# Mutating a nanobody against a four-helix bundle copper-binding protein

The target, a four-helix bundle copper-binding protein from Sphingobacterium (possibly one domain of it): MDKQEYQHCIAACWQCITACQHCTLASTKEHDIAIKAKCIALNIECAIICTSTAQLLAINSFYAKELIKICAEICSNCAEECFKHHEEYCQSCAKACERCAIACHAILA

The starting binder, a nanobody of 122 residues: QVQLQESGGGLVQAGGSLRLSCAAAGRTSSLRARGWFRQAPGKEREFVGTMTWRTGVEYYADSVKGRFIISRDNAKNTVYLQMNSLKPEDTAVYYCAAGTRPFLSLKERAYWGQGTQVTVSS

Computed backbone of the complex, before any changes:
Amino acid sequence: MDKQEYQHCIAACWQCITACQHCTLASTKEHDIAIKAKCIALNIECAIICTSTAQLLAINSFYAKELIKICAEICSNCAEECFKHHEEYCQSCAKACERCAIACHAILA
Amino acid sequence: QVQLQESGGGLVQAGGSLRLSCAAAGRTSSLRARGWFRQAPGKEREFVGTMTWRTGVEYYADSVKGRFIISRDNAKNTVYLQMNSLKPEDTAVYYCAAGTRPFLSLKERAYWGQGTQVTVSS
Repeated sequence: MDKQEYQHCIAACWQCITACQHCTLASTKEHDIAIKAKCIALNIECAIICTSTAQLLAINSFYAKELIKICAEICSNCAEECFKHHEEYCQSCAKACERCAIACHAILA
Repeated sequence: QVQLQESGGGLVQAGGSLRLSCAAAGRTSSLRARGWFRQAPGKEREFVGTMTWRTGVEYYADSVKGRFIISRDNAKNTVYLQMNSLKPEDTAVYYCAAGTRPFLSLKERAYWGQGTQVTVSS
């Protein structure tokens, strides 16, 4: 088992959580929050799955690889939605979510 | 509906550099990742590196990290592989790949180029 790959994925998950929560909070301060509703919902979902995934990886859980499959898909969907929005916090979030999805796929490969 | 054409392969001495190009044509708007694989004689094709096309996020195999750099030219619809500090172990046919998911895998459907030979002499 490649410990460096697991640690990279754990780190990517926490960076993704941070970016998603920042994006959520910043999005609620926009004049027309309704435009950001889908982005906010996906960011919340992404932060939830990444939290669980990072913790399961940290303990070498037998179930981590199953959760990673779901995490990769949720992070990819979140990245796609965040990329549609021009604000820097959305673009930064999209990149963090893509890095996390890639890290998840690398473990499954 | 997607065609990939590699170029830039050749013979190079150990320690040298080489730059590969891969131009994409056809219905490329659905492609989310492009990247590189390689296959040495008698070995299985292996992952080298990938780039997500919208966000530009890069990921590399450990064996090439720090030596190989993926870049892109959106106007030319082209992905590049800059190979530095080449070793005889890097000798392989290098394949360009593209897919509709943000990560490339031999386990999933992808578009492939024809391959270009890179030979690193000691």

The starting nanobody sat mainly against the target's C-terminal helix. From CDR2, T52, T55, V57 and Y59 lay along the stretch from target A94 to A106, while R54 rested on target F83. CDR3 placed F103 against target I102, H105 and A106. Binder R32 and R101 formed salt bridges with target E98 and E73, respectively.

All structures and binding effects here were computed, not measured. Numbering is sequential along each chain and follows no antibody scheme. Mutations always refer to the binder, and each design was made from and compared with the best one so far, called the parent.

## 1. P102->A

With P102->A in CDR3, the design was about as likely to bind as the parent, by the model. Proline and alanine both only grazed target S76, E98 and I102, so the proline ring apparently contributed little. The parent was kept.

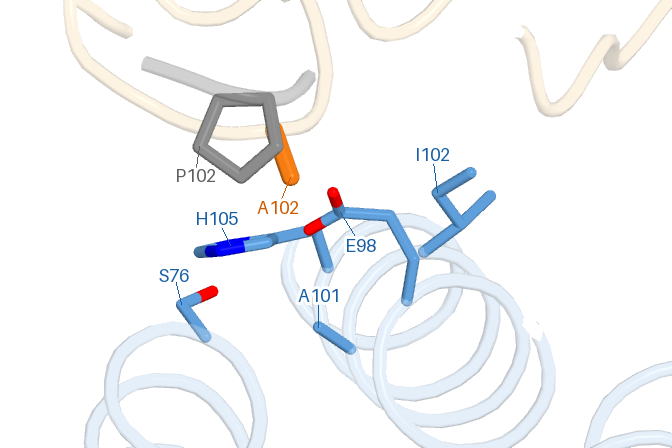
P102->A near target S76, E98 and I102, with the old side chain in gray, the new one in orange and target residues in blue. Each close-up shows one of several predicted models, with close polar atoms joined by dashes; the text goes by what most predictions agree on, which may be fewer bonds.

## 2. T52->E

T52->E in CDR2 was expected to give a far weaker binder. The threonine had packed against target E98 and I102, and the variant could not be placed reliably. Glutamate probably suffered from being longer and from bringing a negative charge beside E98.

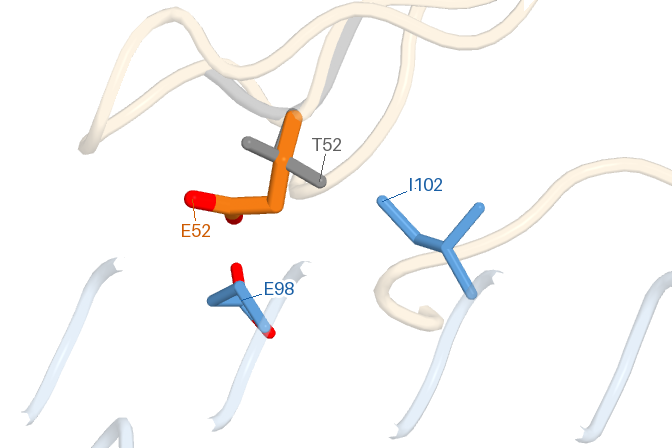
T52->E beside target E98 and I102, with the variant laid onto the parent's pose.

## 3. V57->W/F103->M

The pair V57->W/F103->M made binding much less likely, by the model, and no dependable pose emerged. Binder V57 had nestled among target K95, E98, R99 and I102, where tryptophan may have been too bulky. Methionine also removed the flat ring that had lain against target I102, H105 and A106. Either change could have been responsible.

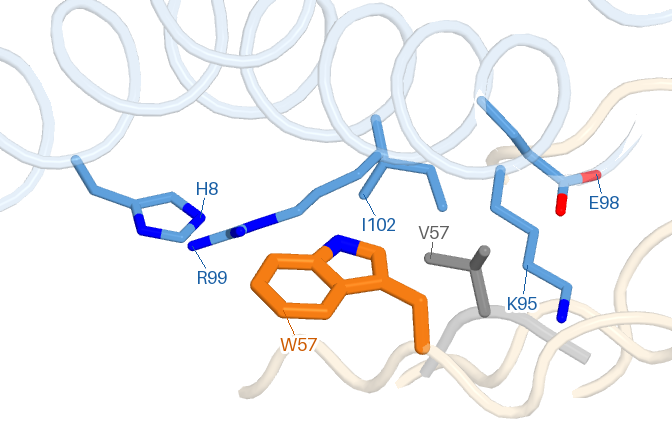
V57->W with target K95, E98, R99 and I102.

## 4. Y59->K

A much weaker binder was expected from Y59->K in CDR2. Tyrosine had covered target I102 and A106, and with lysine the binding arrangement became uncertain. A flexible, charged chain was probably a poor cover for these nonpolar side chains.

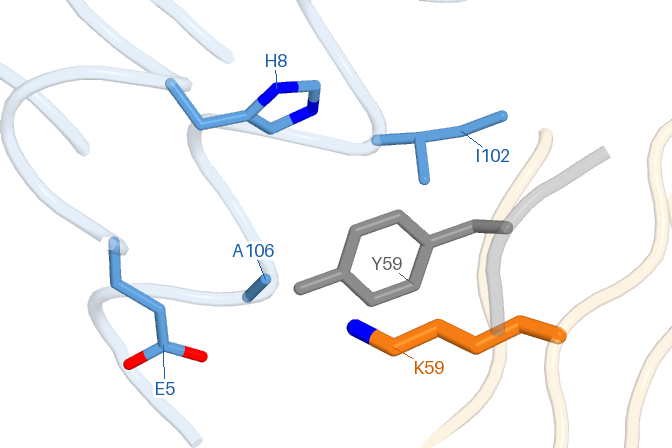
Y59->K near target E5, H8, I102 and A106.

## 5. Y59->L/F103->Q

By the model, Y59->L/F103->Q was far less likely to bind. Both aromatic rings on target I102 and A106 were removed, and no convincing complex was found. Leucine is greasy but shorter than tyrosine, and glutamine is polar, so each could have spoiled the packing.

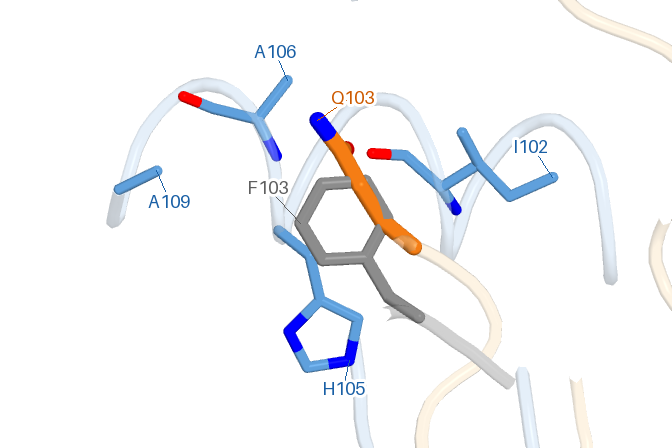
F103->Q near target I102, H105, A106 and A109.

## 6. V57->S

V57->S was expected to be a far weaker binder, and its position on the target was unresolved. Valine's two methyl groups suited target I102 and the hydrocarbon stems of K95, E98 and R99. Small, polar serine presumably left that space underfilled: charged neighbours can still offer a nonpolar surface.

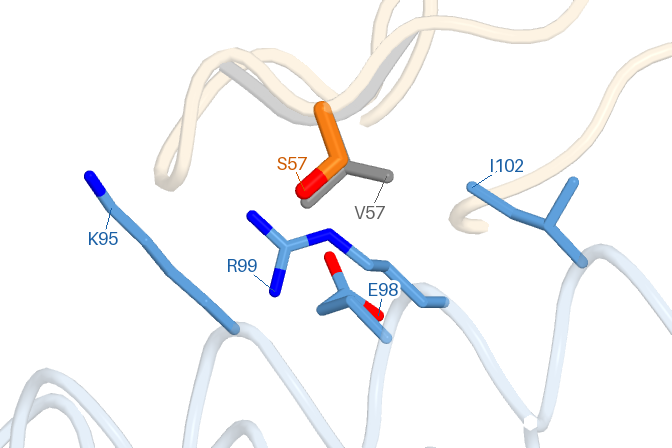
V57->S among target K95, E98, R99 and I102, with the variant laid onto the parent's pose.

## 7. T55->H

After T55->H in CDR2, binding was much less likely, by the model. Threonine had done two jobs, packing against target F83, A94 and E98 and hydrogen bonding to E98. The variant had no trustworthy pose, perhaps because the larger ring could not do both in the same space.

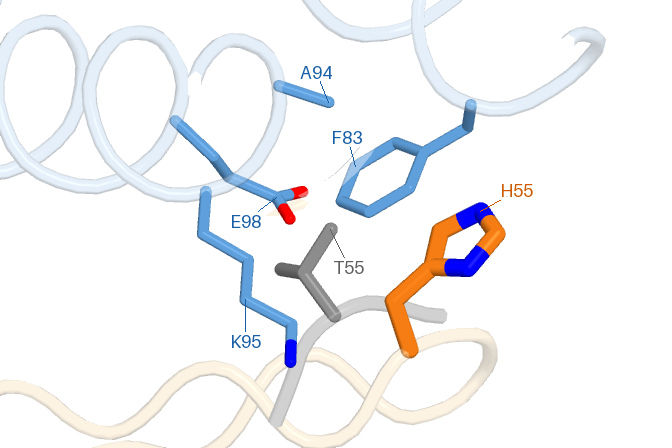
T55->H with target F83, A94, K95 and E98.

## 8. L104->V

L104->V in CDR3 was expected to give a stronger binder. Neither leucine nor valine made a lasting contact with the target, but nearby binder P102 now packed against target H105. The shorter, branched residue may have shifted the loop, though the contacts do not establish a cause. This design became the parent.

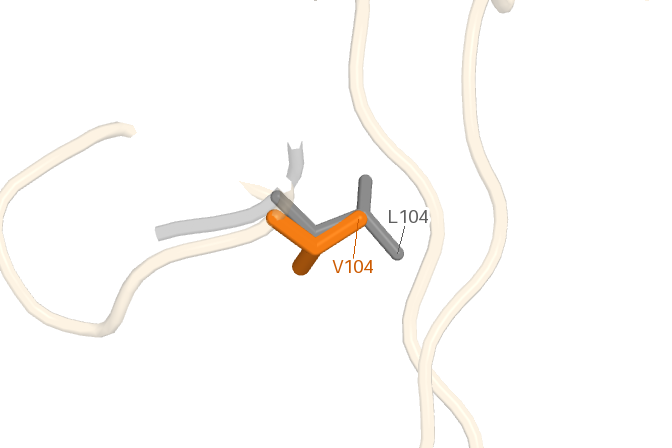
L104->V, with no target residue close enough to be drawn.

## 9. R54->S/S105->K

The model rated R54->S/S105->K far less likely to bind and gave it no reliable placement. In CDR2, R54 had leaned on target F83, which serine might not reach. In CDR3, S105 had only brushed target A109, and lysine added length and charge there. The two effects could not be separated.

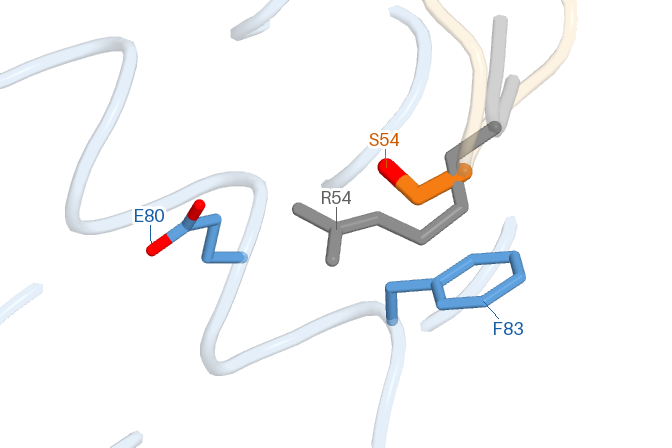
R54->S near target E80 and F83.

## 10. Y59->I/P102->S

Y59->I/P102->S was expected to be a much weaker binder, with no clear pose. In this parent, Y59 touched target H8 as well as I102 and A106, a span isoleucine probably could not cover. Serine replaced the proline resting on target H105 and may have loosened CDR3, but neither mutation was tested alone.

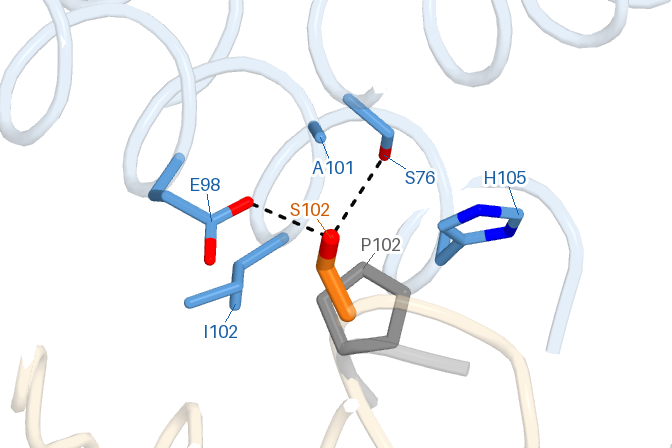
P102->S near target S76, E98, A101, I102 and H105.

## 11. Y59->M

A weaker binder was expected from Y59->M. Methionine kept the packing against target I102 and A106 but lost the contact with H8. The drop was smaller than with lysine, suggesting that a long nonpolar chain could do part of the aromatic ring's job.

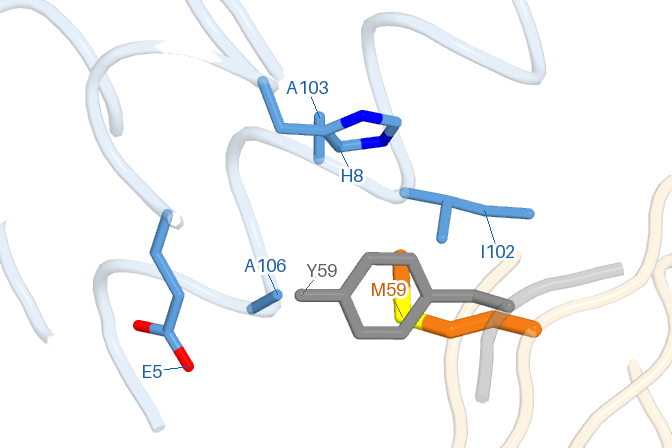
Y59->M with target E5, H8, I102 and A106.

## 12. F103->G

F103->G left the nanobody far less likely to bind, by the model. The ring that had met target I102, H105 and A106 was gone, and the complex was no longer well defined. Glycine offered nothing to cover that patch and may also have made CDR3 floppier.

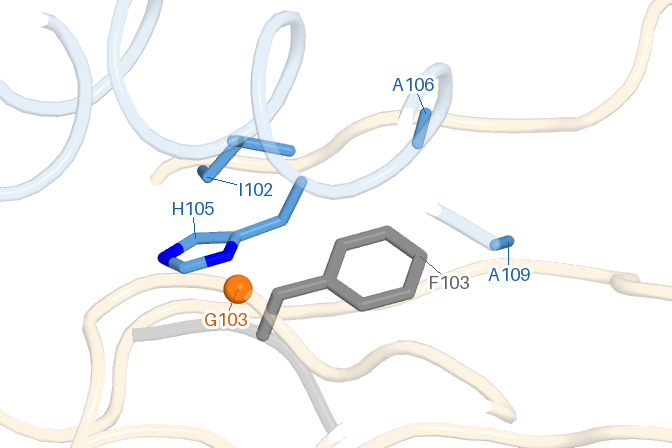
F103->G facing target I102, H105, A106 and A109.

## 13. V57->Y

With V57->Y, the design was expected to be a far weaker binder and could not be positioned with confidence. Tyrosine was probably too large for valine's place among target K95, E98, R99 and I102. Taken with the serine and tryptophan designs, this suggested a narrow tolerance for size.

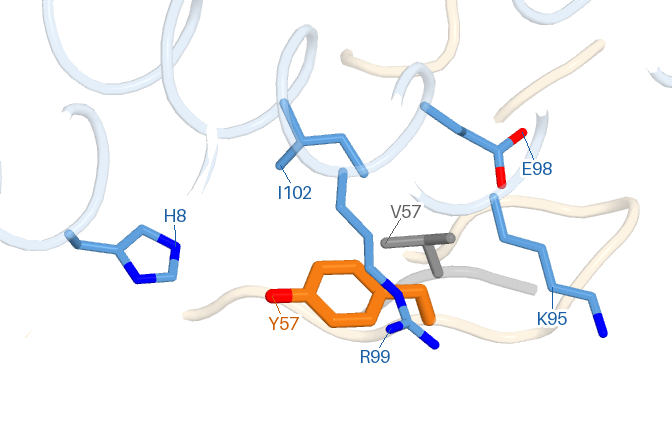
V57->Y among target K95, E98, R99 and I102.

## 14. T52->I

T52->I was less likely to bind, by the model, and its pose was uncertain. Isoleucine kept threonine's branching but added bulk and removed the hydroxyl beside target E98 and I102. Since glutamate had also lost ground, the position seemed to favor a small, uncharged polar residue.

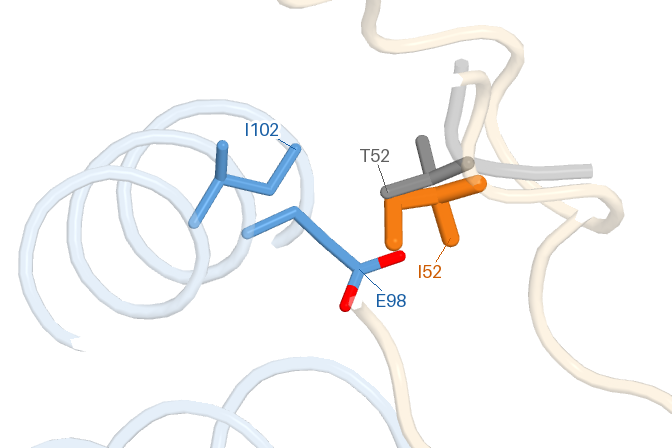
T52->I beside target E98 and I102.

## 15. T55->G/Y59->L

The double mutation T55->G/Y59->L was expected to produce a weaker binder, and no firm pose was obtained. Glycine removed the side chain that had packed on target F83 and E98, including a hydroxyl suited to bonding with E98. Leucine replaced the ring spanning target H8, I102 and A106. Either loss could have mattered.

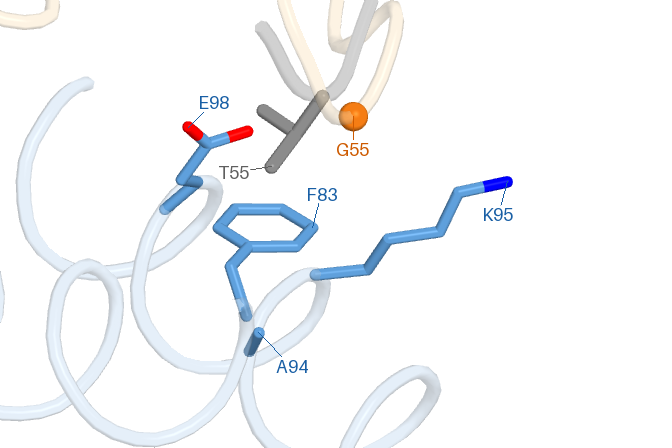
T55->G near target F83, A94, K95 and E98.

## 16. R54->N/P102->V

By the model, R54->N/P102->V was more likely to bind. Asparagine still packed against target F83, so that contact did not require arginine's length or charge. Valine at binder position 102 met target A101, a suitable nonpolar partner, where proline had met H105. Binder T55 also gained packing against target K95. Neither mutation could be credited alone, and both were carried into the new parent.

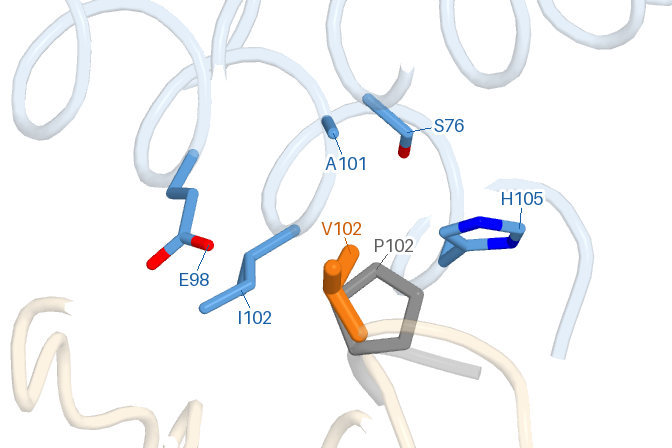
P102->V near target S76, E98, A101, I102 and H105.

## 17. F103->N

F103->N was expected to be a much weaker binder. Asparagine still touched target H105 but lost I102 and A106, and binder K107 lost its hydrogen bond to the backbone of target L108. As the other replacements here had suggested, a large nonpolar ring seemed necessary to cover the patch.

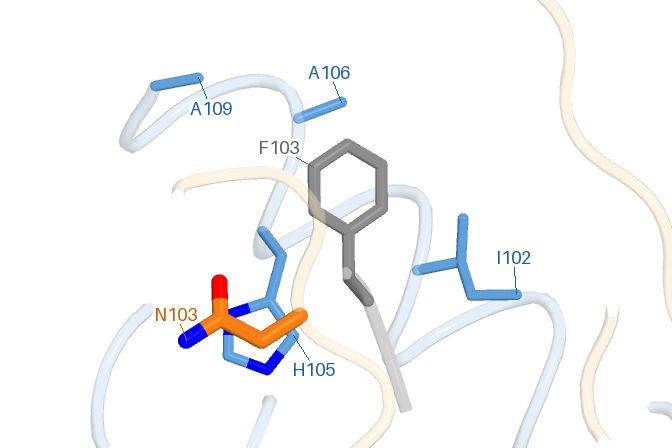
F103->N with target I102, H105, A106 and A109.

## 18. Y59->R

Binding became far less likely with Y59->R, by the model. In this parent, the tyrosine hydrogen bonded to target E5 while packing against I102 and A106. Arginine could in principle pair with E5, yet no credible pose was found. Like lysine, it probably covered the nonpolar patch poorly.

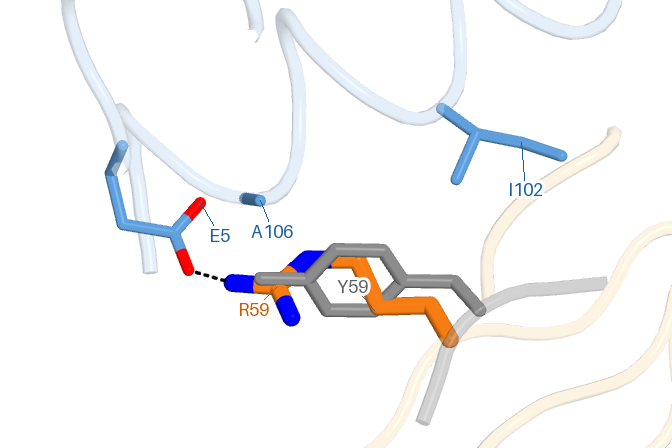
Y59->R near target E5, I102 and A106.

## 19. V102->L

A stronger binder was expected from V102->L in CDR3. Valine had touched target A101, whereas leucine packed against S76 and E98, and binder R32 in CDR1 gained a hydrogen bond to target S76. Leucine's longer reach probably let it bridge two neighbouring helices, which alanine had scarcely touched. The mutation was kept.

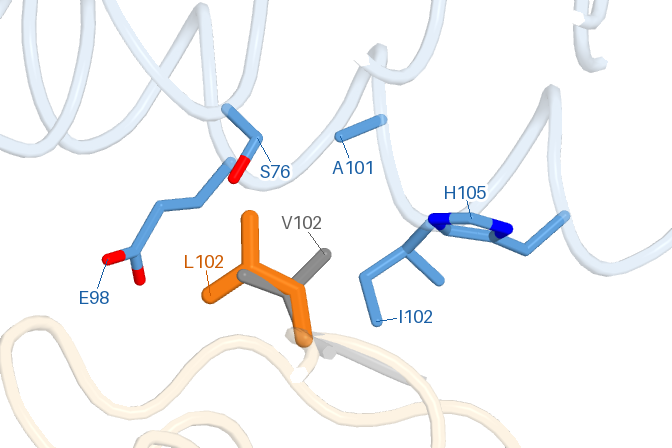
V102->L with target S76, E98, A101, I102 and H105.

## The final design

Design 19 was the best overall: QVQLQESGGGLVQAGGSLRLSCAAAGRTSSLRARGWFRQAPGKEREFVGTMTWNTGVEYYADSVKGRFIISRDNAKNTVYLQMNSLKPEDTAVYYCAAGTRLFVSLKERAYWGQGTQVTVSS

It differed from the start by R54->N/P102->L/L104->V and was expected to be a far stronger binder, although its predicted interface was only moderately confident.

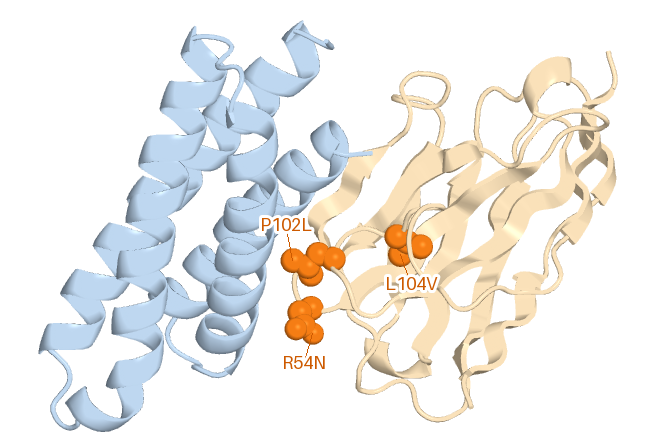
The final complex, with the target in pale blue, the binder in pale orange and the side chains that differ from the start as orange spheres.

## What this target wants

The predictions favored two aromatic rings over target I102 and A106. Binder Y59 also hydrogen bonded to target E5, and binder F103 also reached target H105. Every design that replaced either ring was expected to be a weaker binder, even with a nonpolar substitute.

Around target E98, the predictions favored compact side chains. Binder T52 and T55 both packed against it and hydrogen bonded to it in the final complex, while V57 supplied a small, branched nonpolar group between target K95, E98, R99 and I102. Binder R32, never mutated, ended up hydrogen bonded to target S76 and paired with E80.

The room for predicted improvement lay beside these anchors. Leucine was preferred at binder position 102, reaching target S76 and E98, and valine at 104, apparently through an indirect effect. Asparagine at binder position 54 maintained the contact with target F83, though its own contribution was not isolated.

The predictions argued against longer or acidic residues at binder position 52, histidine at 55, aromatic or small polar residues at 57, positive charge at 59, and glycine or small polar residues at 103.